Q: The target is a helix-turn-helix transcriptional regulator, with this sequence: MDDIWETLGRERVATPFASGCASRVVLDHVTSKWGVLVMVALAEEPRRWGELRRRIEGISEKMLAQTLRALEADGFVLRESHGTVPPRVDYSLTPLGHELAAVLVPLVRWVGDNVHRTSLPLARAS

The starting minibinder is: SSPLEEFAEEIIRFLDRFEPRDEYERQLVEIMRASAKLIVRIEREGYDMPALKAWLLSIIRIALSLLKEHRAQ

In silico complex, binder last:
Amino acid sequence: MDDIWETLGRERVATPFASGCASRVVLDHVTSKWGVLVMVALAEEPRRWGELRRRIEGISEKMLAQTLRALEADGFVLRESHGTVPPRVDYSLTPLGHELAAVLVPLVRWVGDNVHRTSLPLARAS
Amino acid sequence: SSPLEEFAEEIIRFLDRFEPRDEYERQLVEIMRASAKLIVRIEREGYDMPALKAWLLSIIRIALSLLKEHRAQ
Repeated sequence: MDDIWETLGRERVATPFASGCASRVVLDHVTSKWGVLVMVALAEEPRRWGELRRRIEGISEKMLAQTLRALEADGFVLRESHGTVPPRVDYSLTPLGHELAAVLVPLVRWVGDNVHRTSLPLARAS
Repeated sequence: SSPLEEFAEEIIRFLDRFEPRDEYERQLVEIMRASAKLIVRIEREGYDMPALKAWLLSIIRIALSLLKEHRAQ
């Protein structure tokens, strides 16, 4: 275990704090409010556009389209057009997307389970 | 394999032997394991996502620190 920290220092992994880096764009997509919520909603099950919009209260059509396009381009979301009449489009997670959701879902759950450790006076005042 | 991939796999092996004592520790273990597995996938498939990798490493480091602090109580 202790040798692992020395390895991290030698690996020189890119910092998440630098802005304007191309690799930062992917991080920004997956950590955005709408990005997280889309990933979590699709981790539950594949969904059509309308189902996603209804599942994610407050998202505009523009933001949902933008978010899905970004996550698809990053390789986390799969868009499938079915050969039915009328045509149906389903959104789902790729294998990489499922692995990302496996990180995001417990983080969201952890926040909900531990909100009492943060700002009890603020929670009571609301 | 890269040193980062080897590190992430060692984290997974450590977590596989770790026995969480309560739900708090189970959540930390789940977060660390998932983060490490994603790092392995990124490294093996050659995805160009260094900022995401750094973020995942930070999650593992913070979660491990929280786990150690929890056990010291």

A: All structures here are computer models, so every effect on binding is a prediction rather than a measurement.

Q: The first round makes Q27H and A34L, both in the binder's second helix. What happens?

A: The variant is predicted to bind much more weakly. In the starting design, Gln27 lies against target Trp110 and hydrogen-bonds to Asp113, while Ala34 fits against target Ala102 and Val103. The variant has no reliable placement on the target. A lost hydrogen bond or crowding by leucine could be responsible, but the two cannot be separated. The starting design remains the template.

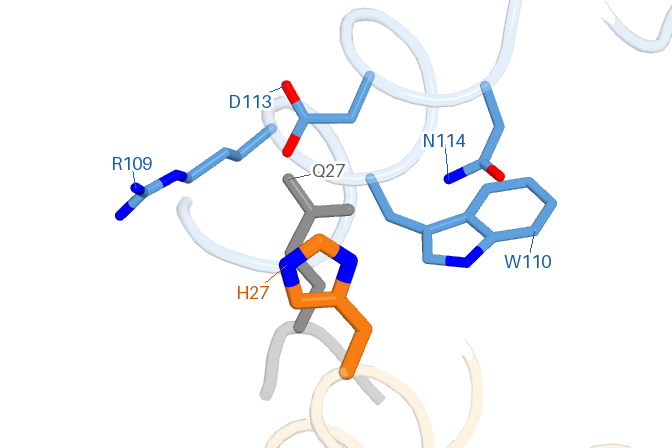
Q27H near target Arg109, Trp110, Asp113 and Asn114, with the old side chain gray, the new one orange and target residues blue. Each close-up shows one of several predicted models, with close polar atoms joined by dashes; the discussion ignores those that don't recur across predictions.

Q: What about E10K in the first helix, with R41L in the second?

A: Predicted binding is about the same, so the template stays. Lys10 gives up the contact Glu10 has with target Ile4. Leu41 cannot form arginine's salt bridge with target Glu99, but it rests against that residue and Leu96, which may compensate.

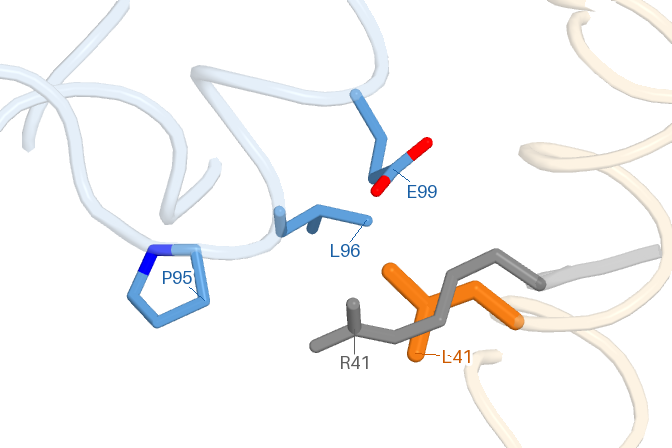
R41L beside target Pro95, Leu96 and Glu99.

Q: And S58T with A63G, both in the third helix?

A: The pair is predicted to bind about as tightly as the template and is not kept. Neither original residue holds a steady contact with the target. Thr58 only grazes target Pro16, and Gly63 reaches nothing, so the interface changes little.

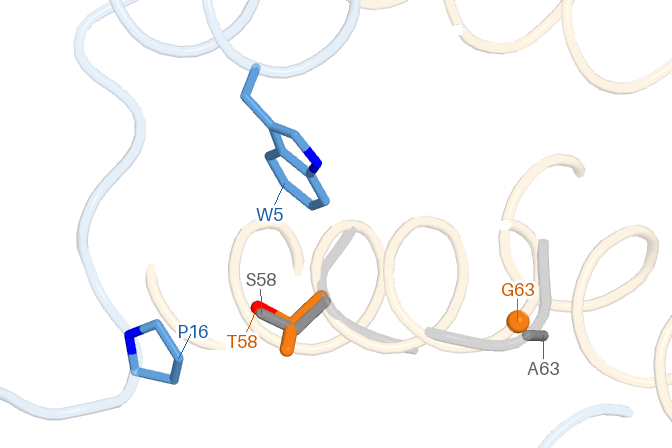
S58T and A63G, with target Trp5 and Pro16.

Q: How do I11M in the first helix and L66H in the third fare?

A: This design is predicted to bind more tightly and becomes the template. The contacts do not explain why: Ile11 touches target Met1, Met11 has no lasting partner, and position 66 stays off the target as either residue. Neither mutation can be credited alone.

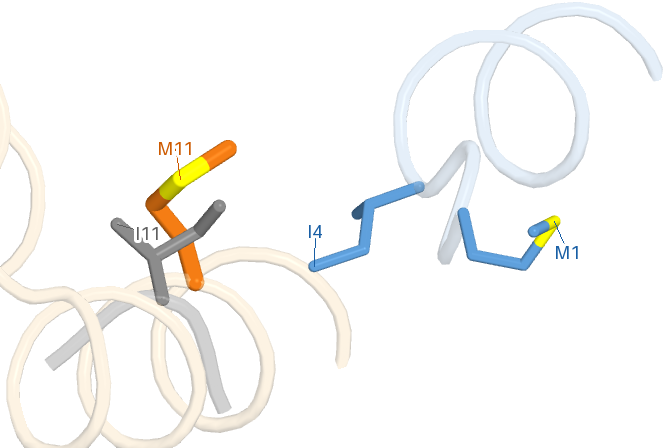
I11M near target Met1 and Ile4.

Q: Next come L38A in the second helix and H70N in the third. What is the result?

A: Binding is predicted to be far weaker, and both are dropped. Leu38 sits against target Glu99 and Leu100, whereas alanine only brushes Glu99. Position 70 has no stable contact before or after. Lost hydrophobic packing at 38 is the likelier cause, though this round does not isolate it.

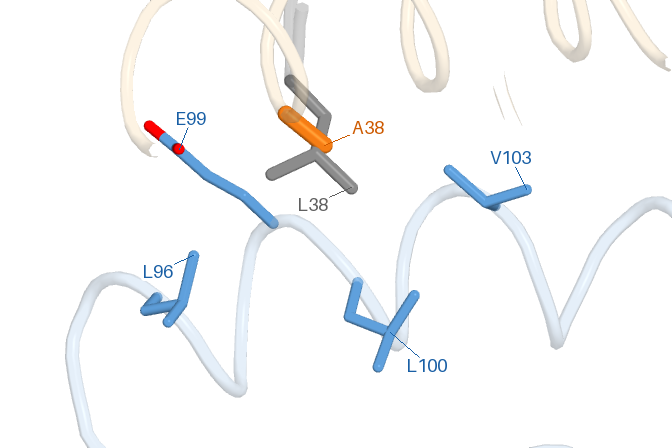
L38A facing target Leu96, Glu99, Leu100 and Val103.

Q: What does S35T do in the second helix?

A: It is predicted to bind more weakly, so Ser35 stays. Both residues only skim target Val103. Elsewhere, binder Phe7 loses target Trp5 and binder Ala54 loses target Ala14. Threonine's branched side chain is less suited to a helix and might disturb the fit, but the local contacts show no clear cause.

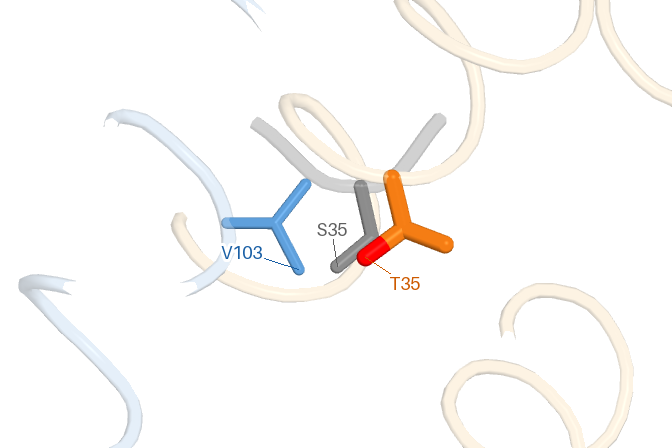
S35T next to target Val103.

Q: And W55F, in the third helix?

A: With phenylalanine there, the design is predicted to bind much more weakly. Trp55 spans target Leu27, Thr31 and Leu107. The smaller ring still meets Leu27 and Thr31 but falls short of Leu107, and binder Ala54 and Leu57 each lose a contact too. This largely hydrophobic site seems to need tryptophan's reach, and the template keeps it.

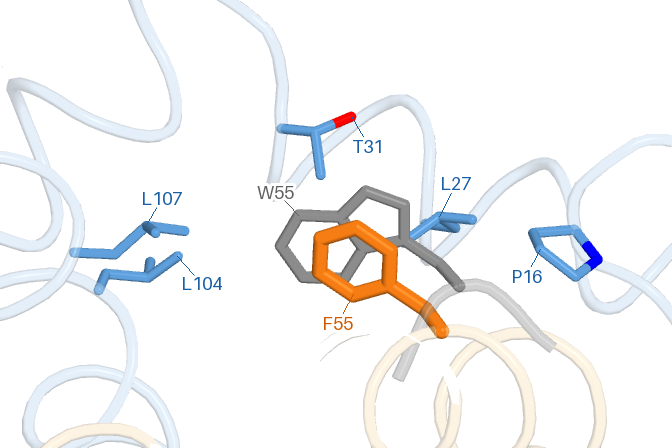
W55F among target Pro16, Leu27, Thr31, Leu104 and Leu107.

Q: How about L57F, along the same helix?

A: Predicted binding hardly changes, and the mutation is set aside. Leu57 nestles against target Trp5, Leu8 and Val13, while Phe57 only grazes Arg12. Binder Leu64 picks up target Trp5, which may offset the loss, or this patch may simply depend little on position 57.

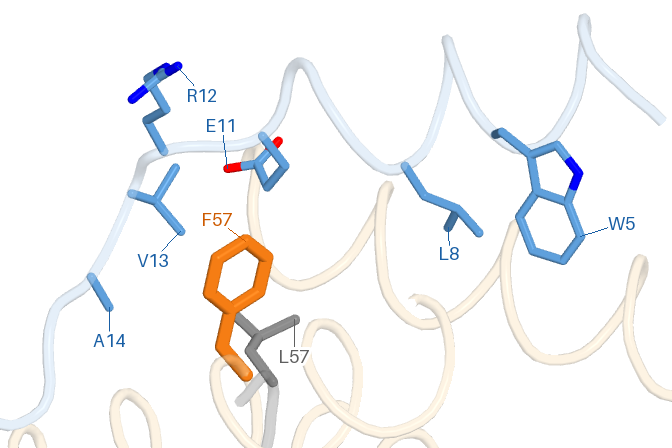
L57F with target Trp5, Leu8, Arg12 and Val13.

Q: What happens with L38A by itself?

A: It is predicted to bind far more weakly, so H70N is not needed to produce the earlier drop. Alanine again leaves target Leu100 and scarcely reaches Glu99. Binder Met49, Leu52 and Leu64 gain contacts, but these apparently cannot replace the leucine's packing. Leu38 stays.

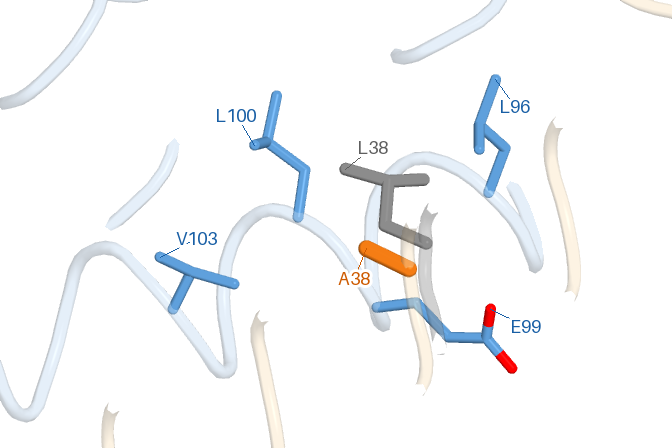
L38A on its own, with target Leu96, Glu99, Leu100 and Val103.

Q: What about D48R, in the loop before the third helix, together with R61W within that helix?

A: The pair is predicted to bind more weakly and is discarded. Asp48 lightly touches target Ser23, and Arg48 has no steady partner. Trp61 lies against target Trp5 as Arg61 does, so the ring finds no new partner. Binder Ser58 gains target Pro16, while binder Phe7 loses Trp5. These shifts do not single out either mutation.

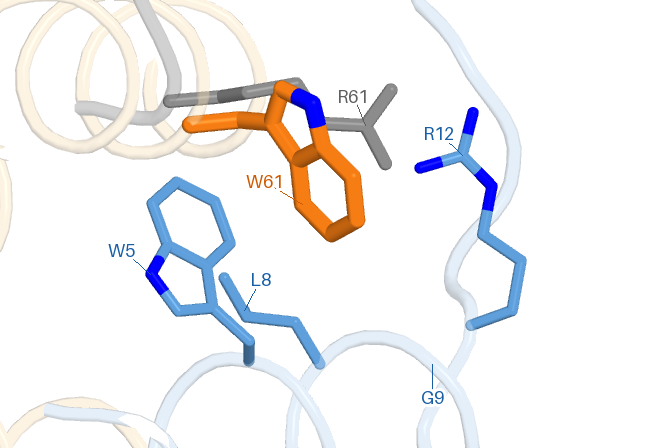
R61W near target Trp5, Leu8, Gly9 and Arg12.

Q: And M11R in the first helix, with I31E in the second?

A: Much weaker binding is predicted, and the template is unchanged. Met11 has no steady target contact, but Ile31 is tucked against target Pro106, Leu107 and Trp110. The variant settles into no dependable binding position. Burying a charge against that nonpolar patch is a plausible cause, although Arg11 may contribute.

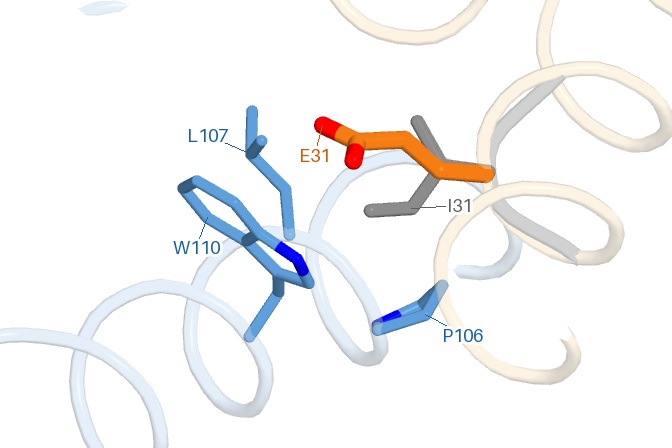
I31E with target Pro106, Leu107 and Trp110, the variant overlaid on the earlier design's pose.

Q: How does L38V compare with the template?

A: It is predicted to bind much more weakly, so it is not kept. Valine retains contact with target Glu99 but, like alanine, misses Leu100. Being hydrophobic is apparently not enough here: the side chain also seems to need leucine's length.

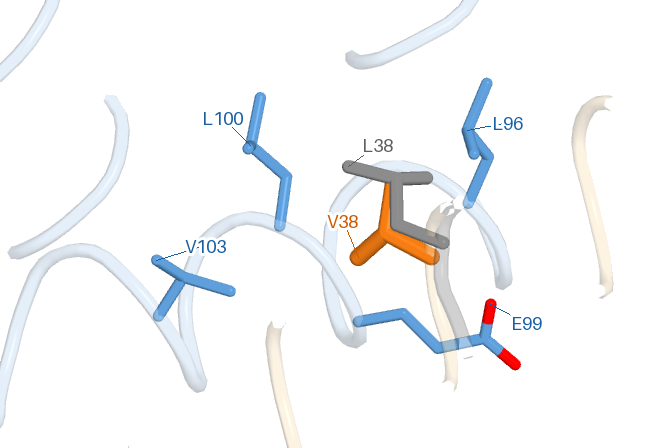
L38V opposite target Leu96, Glu99, Leu100 and Val103.

Q: What does A63F do in the third helix?

A: The design is predicted to bind more tightly, making it the new template. Ala63 has no steady hold on the target, whereas the phenyl ring reaches target Leu107 and Trp110. Binder Tyr24 loses its contact with Trp110, but covering more of this hydrophobic surface seems to outweigh that. It also suggests why glycine, tried here earlier, adds nothing.

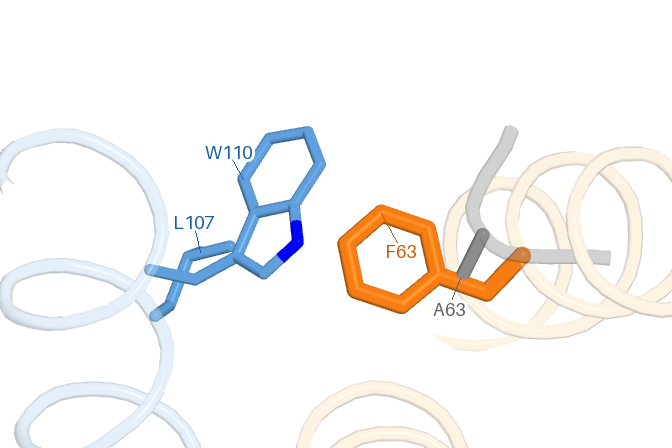
A63F against target Leu107 and Trp110.

Q: And M11A in the first helix, with P50E at the start of the third?

A: Together they are predicted to bind more tightly, and both join the template. Position 11 remains off the target. Pro50 rests on target Ser23, while Glu50 lies against target Pro16 and makes a backbone hydrogen bond to Ser23. Unlike proline, glutamate has a backbone NH to donate, which may help. Binder Tyr24 also regains target Trp110, and binder Leu64 and Lys68 gain target Leu8 and Trp5 respectively, though binder Arg41 loses target Leu96. Each mutation's share is unknown.

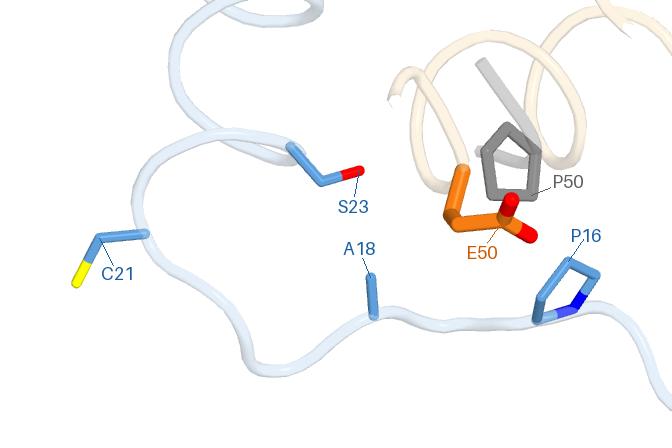
P50E near target Pro16, Ala18, Cys21 and Ser23.

Q: What comes of F7W in the first helix, with F63S in the third?

A: This variant is predicted to bind more weakly, and neither mutation is kept. Trp7 preserves phenylalanine's contact with target Leu8 and adds Trp5. Ser63, small and polar, gives up Phe63's packing against target Leu107, Trp110 and Leu120. That loss is the likely cause, given the gain from A63F, but the effect of Trp7 alone is unknown.

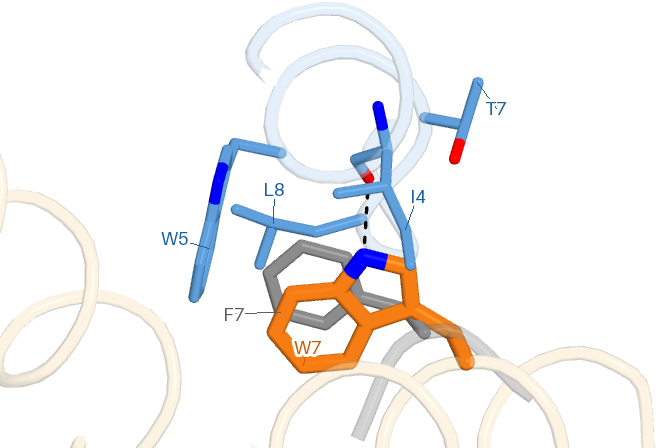
F7W with target Ile4, Trp5, Thr7 and Leu8, the old binder overlaid on the new pose.

Q: And L64Q, in the third helix?

A: Predicted binding is essentially unchanged, so Leu64 stays. Glutamine lies against target Trp5 and Leu8 just as leucine does, perhaps using the nonpolar stem of its side chain. Nearby, binder Ala54 trades target Pro16 for Phe17.

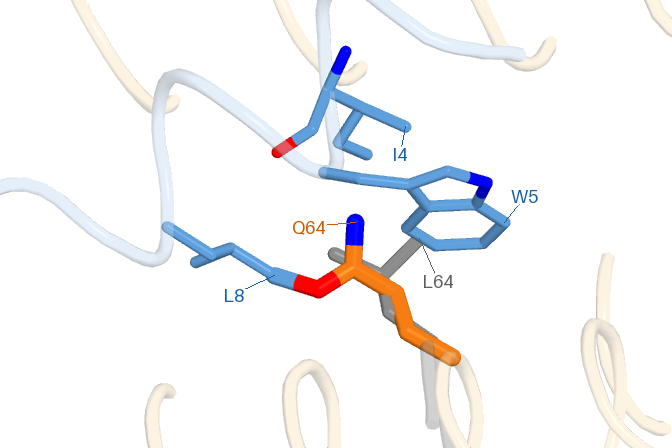
L64Q beside target Ile4, Trp5 and Leu8.

Q: Which design comes out best overall?

A: The template formed by M11A and P50E, which differs from the start by I11A, P50E, A63F and L66H. It is predicted to bind far more tightly than the starting design, with a confidently modelled interface. Its sequence is: SSPLEEFAEEAIRFLDRFEPRDEYERQLVEIMRASAKLIVRIEREGYDMEALKAWLLSIIRIFLSHLKEHRAQ

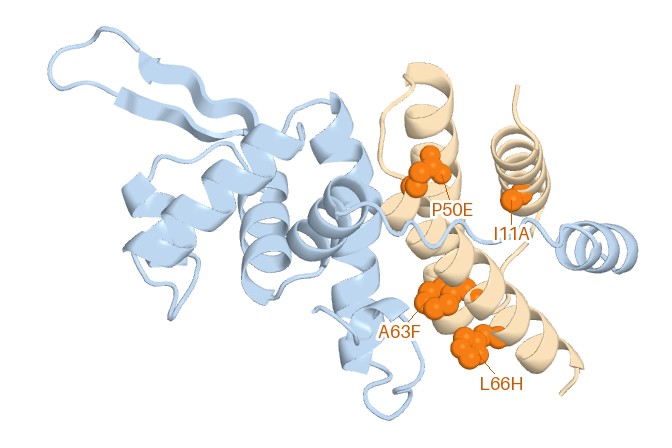
The whole final complex, with the target pale blue, the binder pale orange and side chains that differ from the start as orange spheres.

Q: So what does this target want from a binder?

A: The predictions favor well-fitted hydrophobic side chains on the binder's second and third helices. Position 38 needs leucine's reach to target Leu100. Position 55 favors tryptophan, which in the final model spans target Leu27, Thr31, Leu104 and Leu107 and hydrogen-bonds to the backbone of Pro121. Position 63 benefits from phenylalanine against target Leu107, Trp110 and Leu120.

Evidence from paired mutations is less certain. It favors nonpolar Ile31 against target Pro106, Leu107 and Trp110, small Ala34 against target Ala102 and Val103, Gln27 bonding to target Asp113, and a backbone at position 50 that can bond to target Ser23. Positions 57 and 64 look more tolerant, and the salt bridge from binder Arg41 may be replaceable.

The predictions argue against smaller side chains at 38, 55 or 63, threonine at 35, and probably a charge at 31.